Side-chain replacements in a minibinder against a Nocardia hemerythrin-like domain-containing protein

Target sequence: MSERDVAMMYAAHDAFRRDLRALTAAPDRERWTQFRTQLSVHHTAEDVVLWPSLRRRGVDARLVEQMAAEHDRIDPLLAQVNRTFDTAGPDAARPTLVALSELLHNHLRHEEQETLPLINDREWSLLDREMRRRIGLRGIRSYYSWLLRDIEGERRRKVLTTIPRPLRLVIS

Starting binder sequence: MYDFHTREDFRFLSRRFARIYAYIEAFGGRSPFDRAYLRGYARTLEVIGRRFPEDPDRAARLIRRARRLR

Here is the predicted structure of the unmutated complex.
Amino acid sequence: MSERDVAMMYAAHDAFRRDLRALTAAPDRERWTQFRTQLSVHHTAEDVVLWPSLRRRGVDARLVEQMAAEHDRIDPLLAQVNRTFDTAGPDAARPTLVALSELLHNHLRHEEQETLPLINDREWSLLDREMRRRIGLRGIRSYYSWLLRDIEGERRRKVLTTIPRPLRLVIS
Amino acid sequence: MYDFHTREDFRFLSRRFARIYAYIEAFGGRSPFDRAYLRGYARTLEVIGRRFPEDPDRAARLIRRARRLR
């Protein structure tokens, strides 16, 4: 159970890093919209269920505060990219995308090194349920397609192992 | 259901939503995505807040206010 959840979390983090590389190289509204949607699901699920659970268990309270604060630092950059795309176009957003990429890469690494090892099986289940609830039935194909975008060969096969076999057929 | 949150959790989430709302407003962007995201977060707070009726549902008030301005 938790092995699949851990693998899914790392697959999502890899997809975020993939998108940040692509967006900083060539800003694009469509990729940005998908990236921002998926990041919102990820961070909101953590805020709503994960941080409260870790806090209640008395796991490293300073770490939980740091994780939440990192989300706070990222949010204004997300809003600024949205505004710049709307007012000046994708290429004008590149400096903000570079700053976002730095903050988000650091946040993902911090979470992987310090926070993910502290998550217990119940908390993985809470996070999975909250993410599934926010993705919804209508979003499930889009979510898995996003995880698999631009990957081939063995890396693609590894991501596919995180996806239930019946669903692999519908995402092609 | 969000039946496991404490009052402290509800207040934490309310503060976080208020900061997110302020950031989006300060940058002047109210894209369809921003509106959907704010509504989703506000609905989560509304559900959790039903267990804490003496604490104002800040998120719902912010959403109602934004709708009247548009």

Nothing here is measured in a laboratory: every structure is a computer prediction, and every outcome is judged from the predicted interface.

1. What happens if we change the starting binder's histidine 5 to tyrosine? Result: The modelled interaction gets much weaker. In the binder's opening loop, His5 hydrogen-bonds to the backbone of target Val48 and rests against target Pro52. Tyrosine keeps both contacts and adds packing on Val48. Elsewhere, binder Tyr41 gains a hydrogen bond and binder Tyr37 loses one, but these shifts do not explain so large a drop. The starting design remains the current lead.

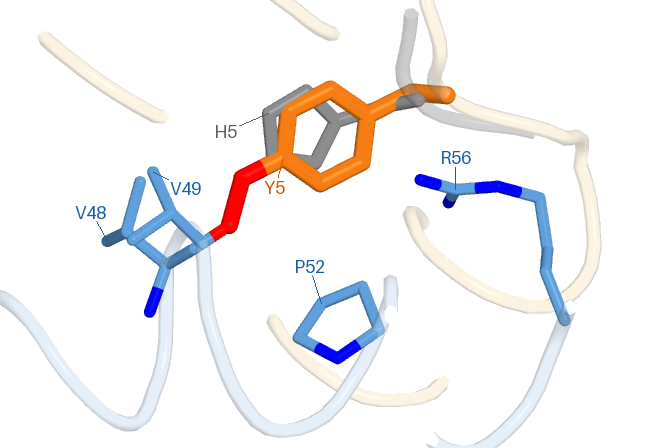
Histidine 5 to tyrosine near target Val48 and Pro52, with the old side chain gray, the new one orange and target residues blue. In every panel, a dashed line is a polar contact in that particular model; the discussion ignores those that don't recur across predictions.

2. In the binder's first helix, what comes of changing aspartate 9 to isoleucine? Result: Predicted binding weakens sharply. Asp9 lies against target Pro52 and forms salt bridges with target Arg55 and Arg56. With isoleucine, the binder cannot be placed reliably. A hydrocarbon side chain offers those arginines no opposite charge, which is the likely cost.

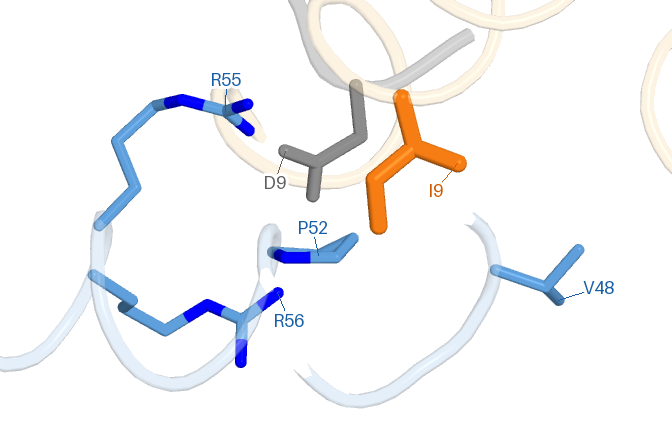
Aspartate 9 to isoleucine, overlaid on the earlier design's pose beside target Pro52, Arg55 and Arg56.

3. Further along that helix, how does isoleucine 24 to glutamate fare? Result: The modelled interaction gets weaker. Ile24 only grazes target Ala79. Glutamate brushes target Ala79 and Asn82 without forming a salt bridge, while binder Phe33 gains contact with target Ser40. These contacts give no clear reason for the loss, though an unpartnered charge may suit this spot poorly.

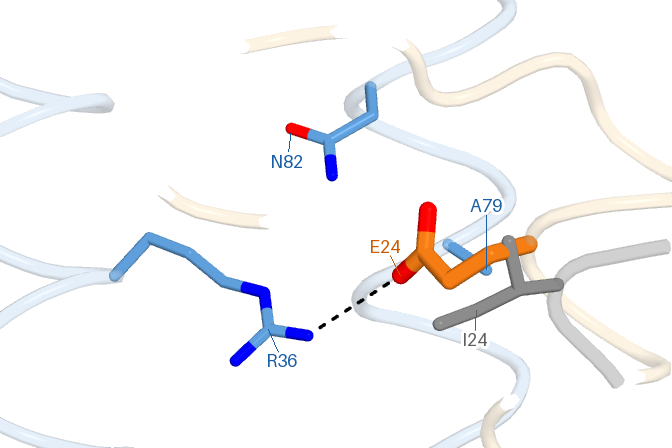
Isoleucine 24 to glutamate, with target Arg36, Ala79 and Asn82.

4. What if we change glycine 28 to tryptophan, in the loop after the binder's first helix? Result: This design is predicted to bind far more weakly. Gly28 makes only glancing contact with target Arg83, and with tryptophan there is no dependable binding arrangement. Glycine permits backbone angles that other residues resist, so the loop may need its flexibility or its small size.

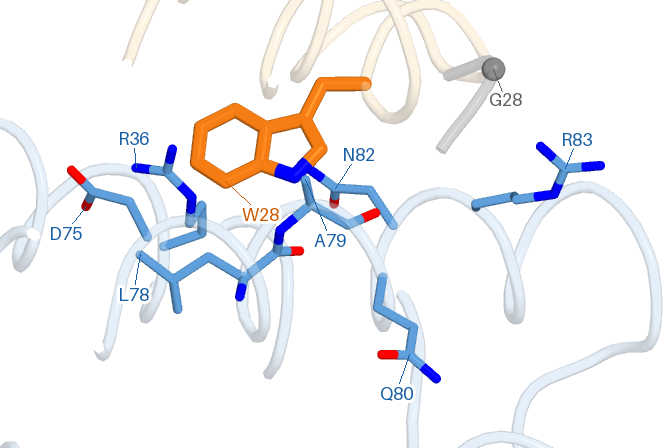
Glycine 28 to tryptophan, overlaid on the earlier design's pose near target Ala79, Asn82 and Arg83.

5. Back in the first helix, what does tyrosine 23 to threonine do? Result: The modelled interaction gets stronger, and this design becomes the current lead. Tyr23 lies against target Asp75 and Pro76, whereas threonine keeps only Pro76. Binder Tyr41 gains a hydrogen bond to target Asp47, and binder Tyr37 loses one to target Thr44. The same exchange occurs in design 1, so it is a doubtful explanation. Perhaps a compact side chain simply fits better against this target helix.

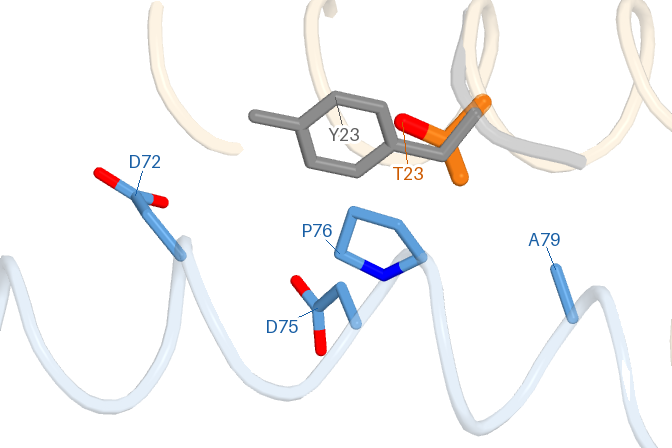
Tyrosine 23 to threonine, with target Asp75 and Pro76.

6. With Thr23 carried forward, what follows from changing the binder's leucine 13 to tyrosine? Result: The predicted interaction is much weaker than the current lead's. From the first helix, Leu13 nestles against target Asp47 and Val48. Tyrosine leaves the binder's placement uncertain, suggesting that a long, rigid ring fits poorly where the branched leucine sits.

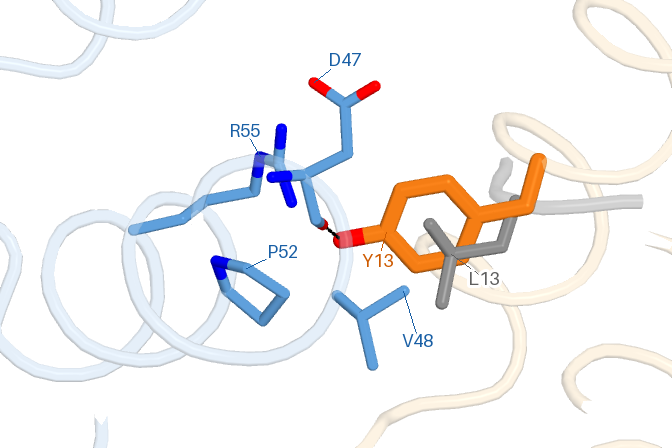
Leucine 13 to tyrosine, with target Asp47, Val48, Pro52 and Arg55.

7. How about arginine 11 to glutamine, in the same binder helix? Result: Modelled binding is essentially unchanged, and the replacement is not kept. Neither side chain makes lasting contact with the target, so the positive charge here appears to matter little to the interface.

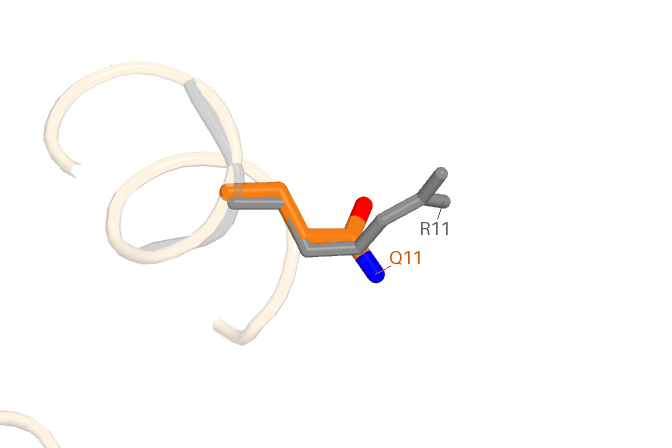
Arginine 11 to glutamine, with no target residue near enough to draw.

8. What should we expect from the binder's leucine 13 to proline? Result: The modelled interaction weakens greatly. Where leucine meets target Asp47 and Val48, proline gives no trustworthy model of the complex. It lacks the backbone hydrogen that a helix uses for bonding, so it may distort the first helix as well as remove leucine's packing.

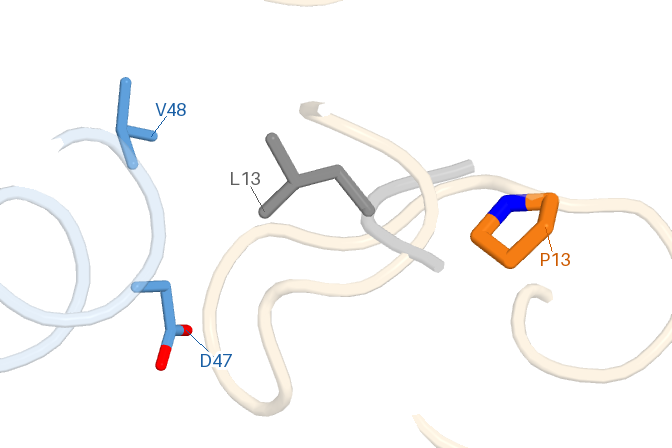
Leucine 13 to proline, overlaid on the earlier design's pose beside target Asp47 and Val48.

9. How does the binder respond to glycine 28 to glutamine? Result: Predicted binding gets weaker. Glycine hardly reaches target Arg83, while glutamine packs against it and forms a hydrogen bond. Nearby, binder Ser31 gains a hydrogen bond to target Asn82, binder Phe33 meets target Thr33, and binder Asp34 forms a salt bridge with target Arg36. Added contacts do not account for a loss. Taken with the tryptophan design, this suggests that the loop prefers glycine.

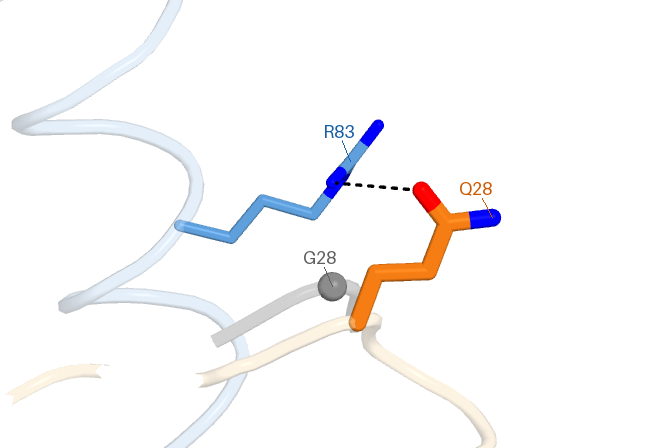
Glycine 28 to glutamine, with target Arg83.

10. What about the binder's leucine 13 to phenylalanine? Result: The computed interaction is far weaker. Leucine's contacts with target Asp47 and Val48 give way to a complex that cannot be modelled with confidence. Phenylalanine is hydrophobic and lacks tyrosine's hydroxyl, so the trouble with both rings is probably their size or shape.

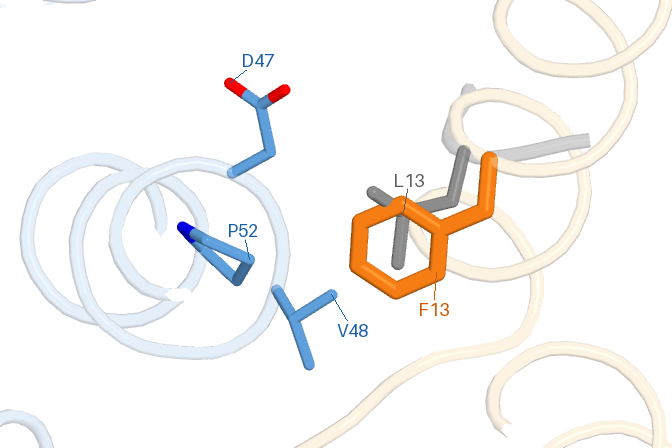
Leucine 13 to phenylalanine, with target Asp47, Val48 and Pro52.

11. In the binder's opening loop, what is the effect of phenylalanine 4 to glutamate? Result: The modelled interaction gets much weaker. Phe4 packs against target Val49 and Leu126, and its backbone hydrogen-bonds to target Arg56. Glutamate finds no stable partner, and binder Tyr2 loses its hold on target Val48 and Glu130. Binder His5 now touches target Arg56 and binder Glu8 pairs with target Arg55, but these gains apparently cannot offset a loosened loop.

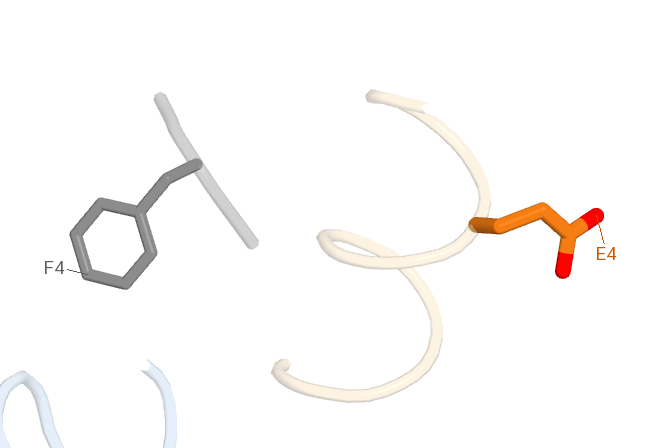
Phenylalanine 4 to glutamate, with the old binder overlaid on the new pose and no target residue near enough to draw.

12. And if we change phenylalanine 4 to threonine? Result: Predicted binding stays about level, so the current lead keeps Phe4. Threonine gives up the packing on target Val49 and Leu126 but hydrogen-bonds to target Arg56, and binder Phe12 gains contact with target Trp51. The ring at position 4 thus seems dispensable, and its removal alone is unlikely to explain the glutamate result.

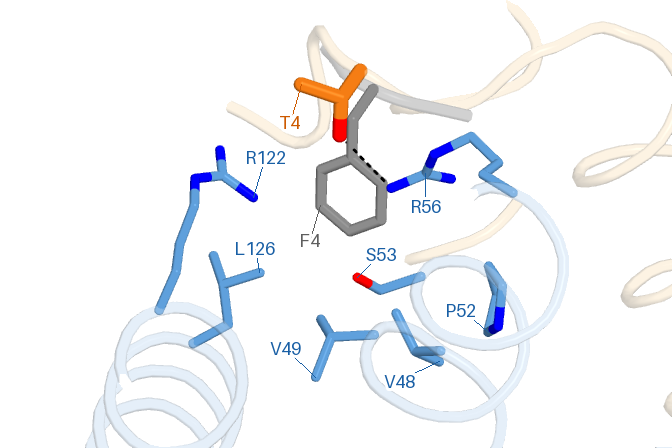
Phenylalanine 4 to threonine, with target Val49, Arg56 and Leu126.

13. Returning to the binder's first helix, where does aspartate 9 to tyrosine take us? Result: We get a far weaker modelled interaction. Tyrosine stays against target Pro52 and adds a hydrogen bond to the backbone of target Val48, but the salt bridge from this position to target Arg55 disappears. Binder Glu8 takes up that arginine, and binder Phe33 and Tyr41 gain packing, while binder Tyr2 loses target Val48 and Glu130. Together with the isoleucine design, this points to a need for a small, negatively charged side chain here.

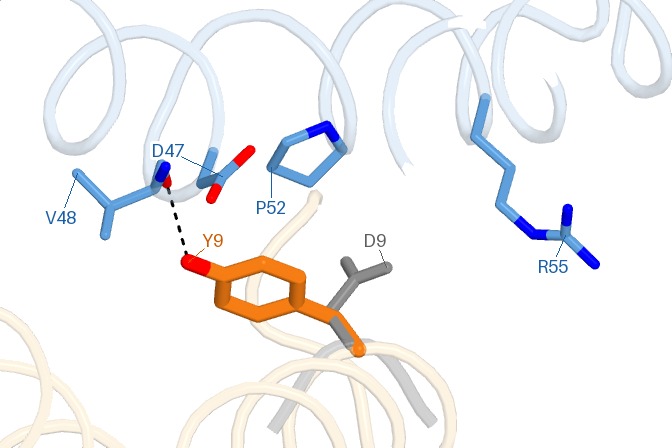
Aspartate 9 to tyrosine, with target Val48, Pro52 and Arg55.

14. What do two binder replacements do together, phenylalanine 4 to aspartate and tyrosine 41 to tryptophan? Result: The modelled interaction gets stronger, and both enter the current lead. Asp4 trades phenylalanine's contacts for a salt bridge with target Arg122, which the longer glutamate does not make in design 11. In the second helix, Tyr41 touches target Thr44 and hydrogen-bonds to target Asp47; tryptophan loses that bond but spreads its larger ring across target Thr44, Asp47 and Val48. Binder Thr23 also reaches target Asp75, while binder His5, Leu13 and Phe33 shed some packing. Either the charge pair or the broader ring could help, but neither is tested alone.

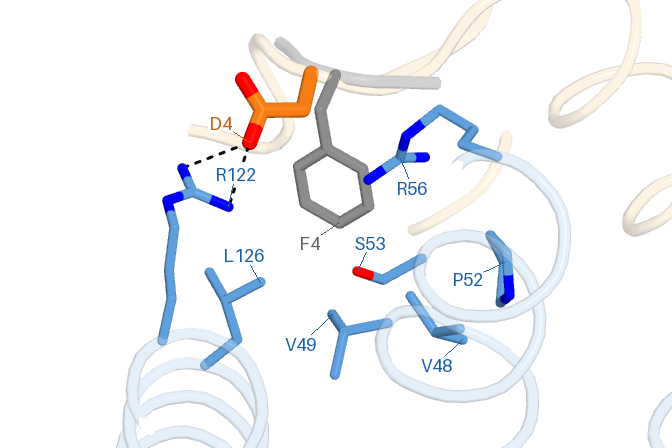
Phenylalanine 4 to aspartate, with target Val49, Arg56, Arg122 and Leu126.

15. In the binder's third helix, what comes of proline 56 to alanine? Result: Predicted binding strengthens, making this design the current lead. Neither residue has a persistent contact with the target, so the interface does not explain the gain. Alanine suits helices better than proline generally does, and it may steady the binder's own fold.

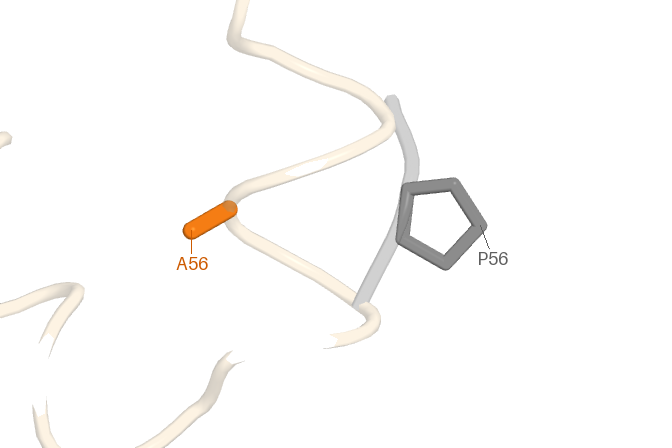
Proline 56 to alanine, with the old binder overlaid on the new pose and no target residue near enough to draw.

16. With Ala56 in place, how does the binder's phenylalanine 12 to leucine turn out? Result: The modelled interaction holds about steady, and Phe12 stays. From the first helix, its ring lies against target Trp51, Pro52 and Ala68, whereas leucine leans on target Arg55. This position seems able to accommodate either hydrophobic shape.

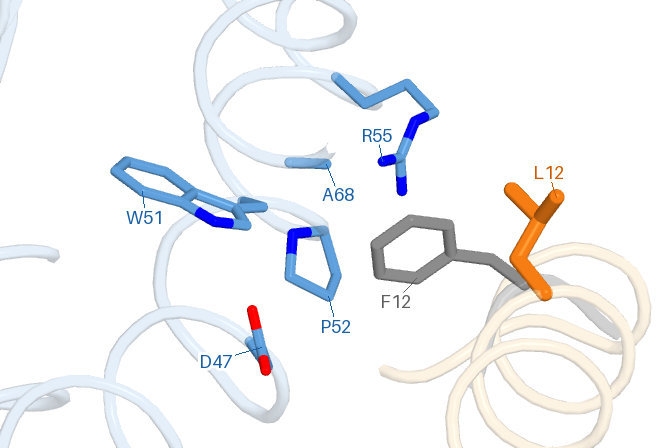
Phenylalanine 12 to leucine, with target Trp51, Pro52, Arg55 and Ala68.

17. What if we combine glutamate 8 to lysine with leucine 13 to glutamate in the binder's first helix? Result: Predicted binding is much weaker, and neither replacement is kept. In the current lead, Glu8 skims target Arg55 and Leu13 rests on target Val48; afterwards, the binder has no reliable placement. Lysine might repel that arginine, and glutamate puts a charge near the target's hydrophobic Val48 and acidic Asp47. We cannot separate the two effects.

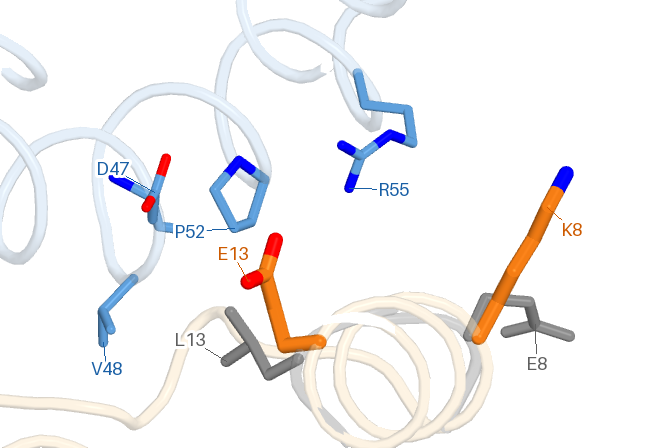
Glutamate 8 to lysine and leucine 13 to glutamate, with target Asp47, Val48 and Arg55.

The best design of the series carries phenylalanine 4 to aspartate, tyrosine 23 to threonine, tyrosine 41 to tryptophan and proline 56 to alanine. Its modelled interaction is far stronger than the starting design's, and its interface is predicted with confidence.

Final binder sequence: MYDDHTREDFRFLSRRFARIYATIEAFGGRSPFDRAYLRGWARTLEVIGRRFPEDADRAARLIRRARRLR

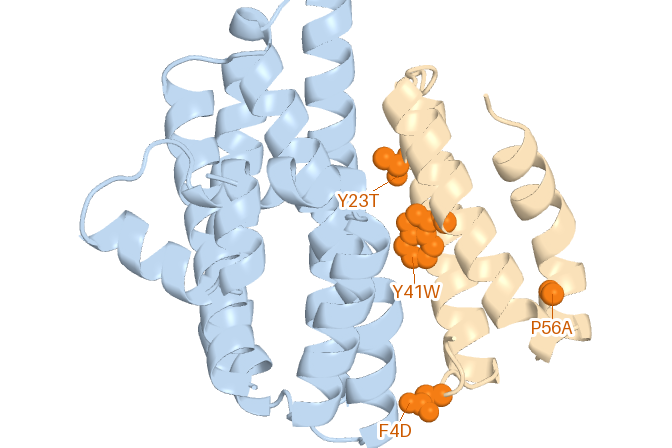
The whole final complex, with the target pale blue, the binder pale orange and the side chains that differ from the start as orange spheres.

So what does this target want from a binder? The predictions favor matched charges along the binder's first helix. Asp9 pairs with target Arg55 and Arg56, and both uncharged alternatives greatly weaken modelled binding. Binder Arg16 pairs with target Asp47, Asp72 and Asp75, and binder Arg19 with target Asp72, although neither arginine is varied here.

They also favor close packing around target Val48, supplied by binder Tyr2, Leu13, Trp41 and Thr44, with binder His5 bonding to its backbone. Tryptophan at 41 is favored jointly with aspartate at 4, which reaches target Arg122. Binder position 12 accepts phenylalanine or leucine, and position 23 prefers compact threonine to tyrosine. The binder's aromatic Phe27, Phe33 and Tyr37, also unvaried, cover the far end of the site. Away from the interface, alanine is favored over proline at binder position 56.

The predictions argue against aromatic rings or proline at binder position 13, and possibly a charge there too. They also disfavor tyrosine at 5, glutamate at 4 or 24, and larger residues in place of Gly28, even when the replacement adds contacts.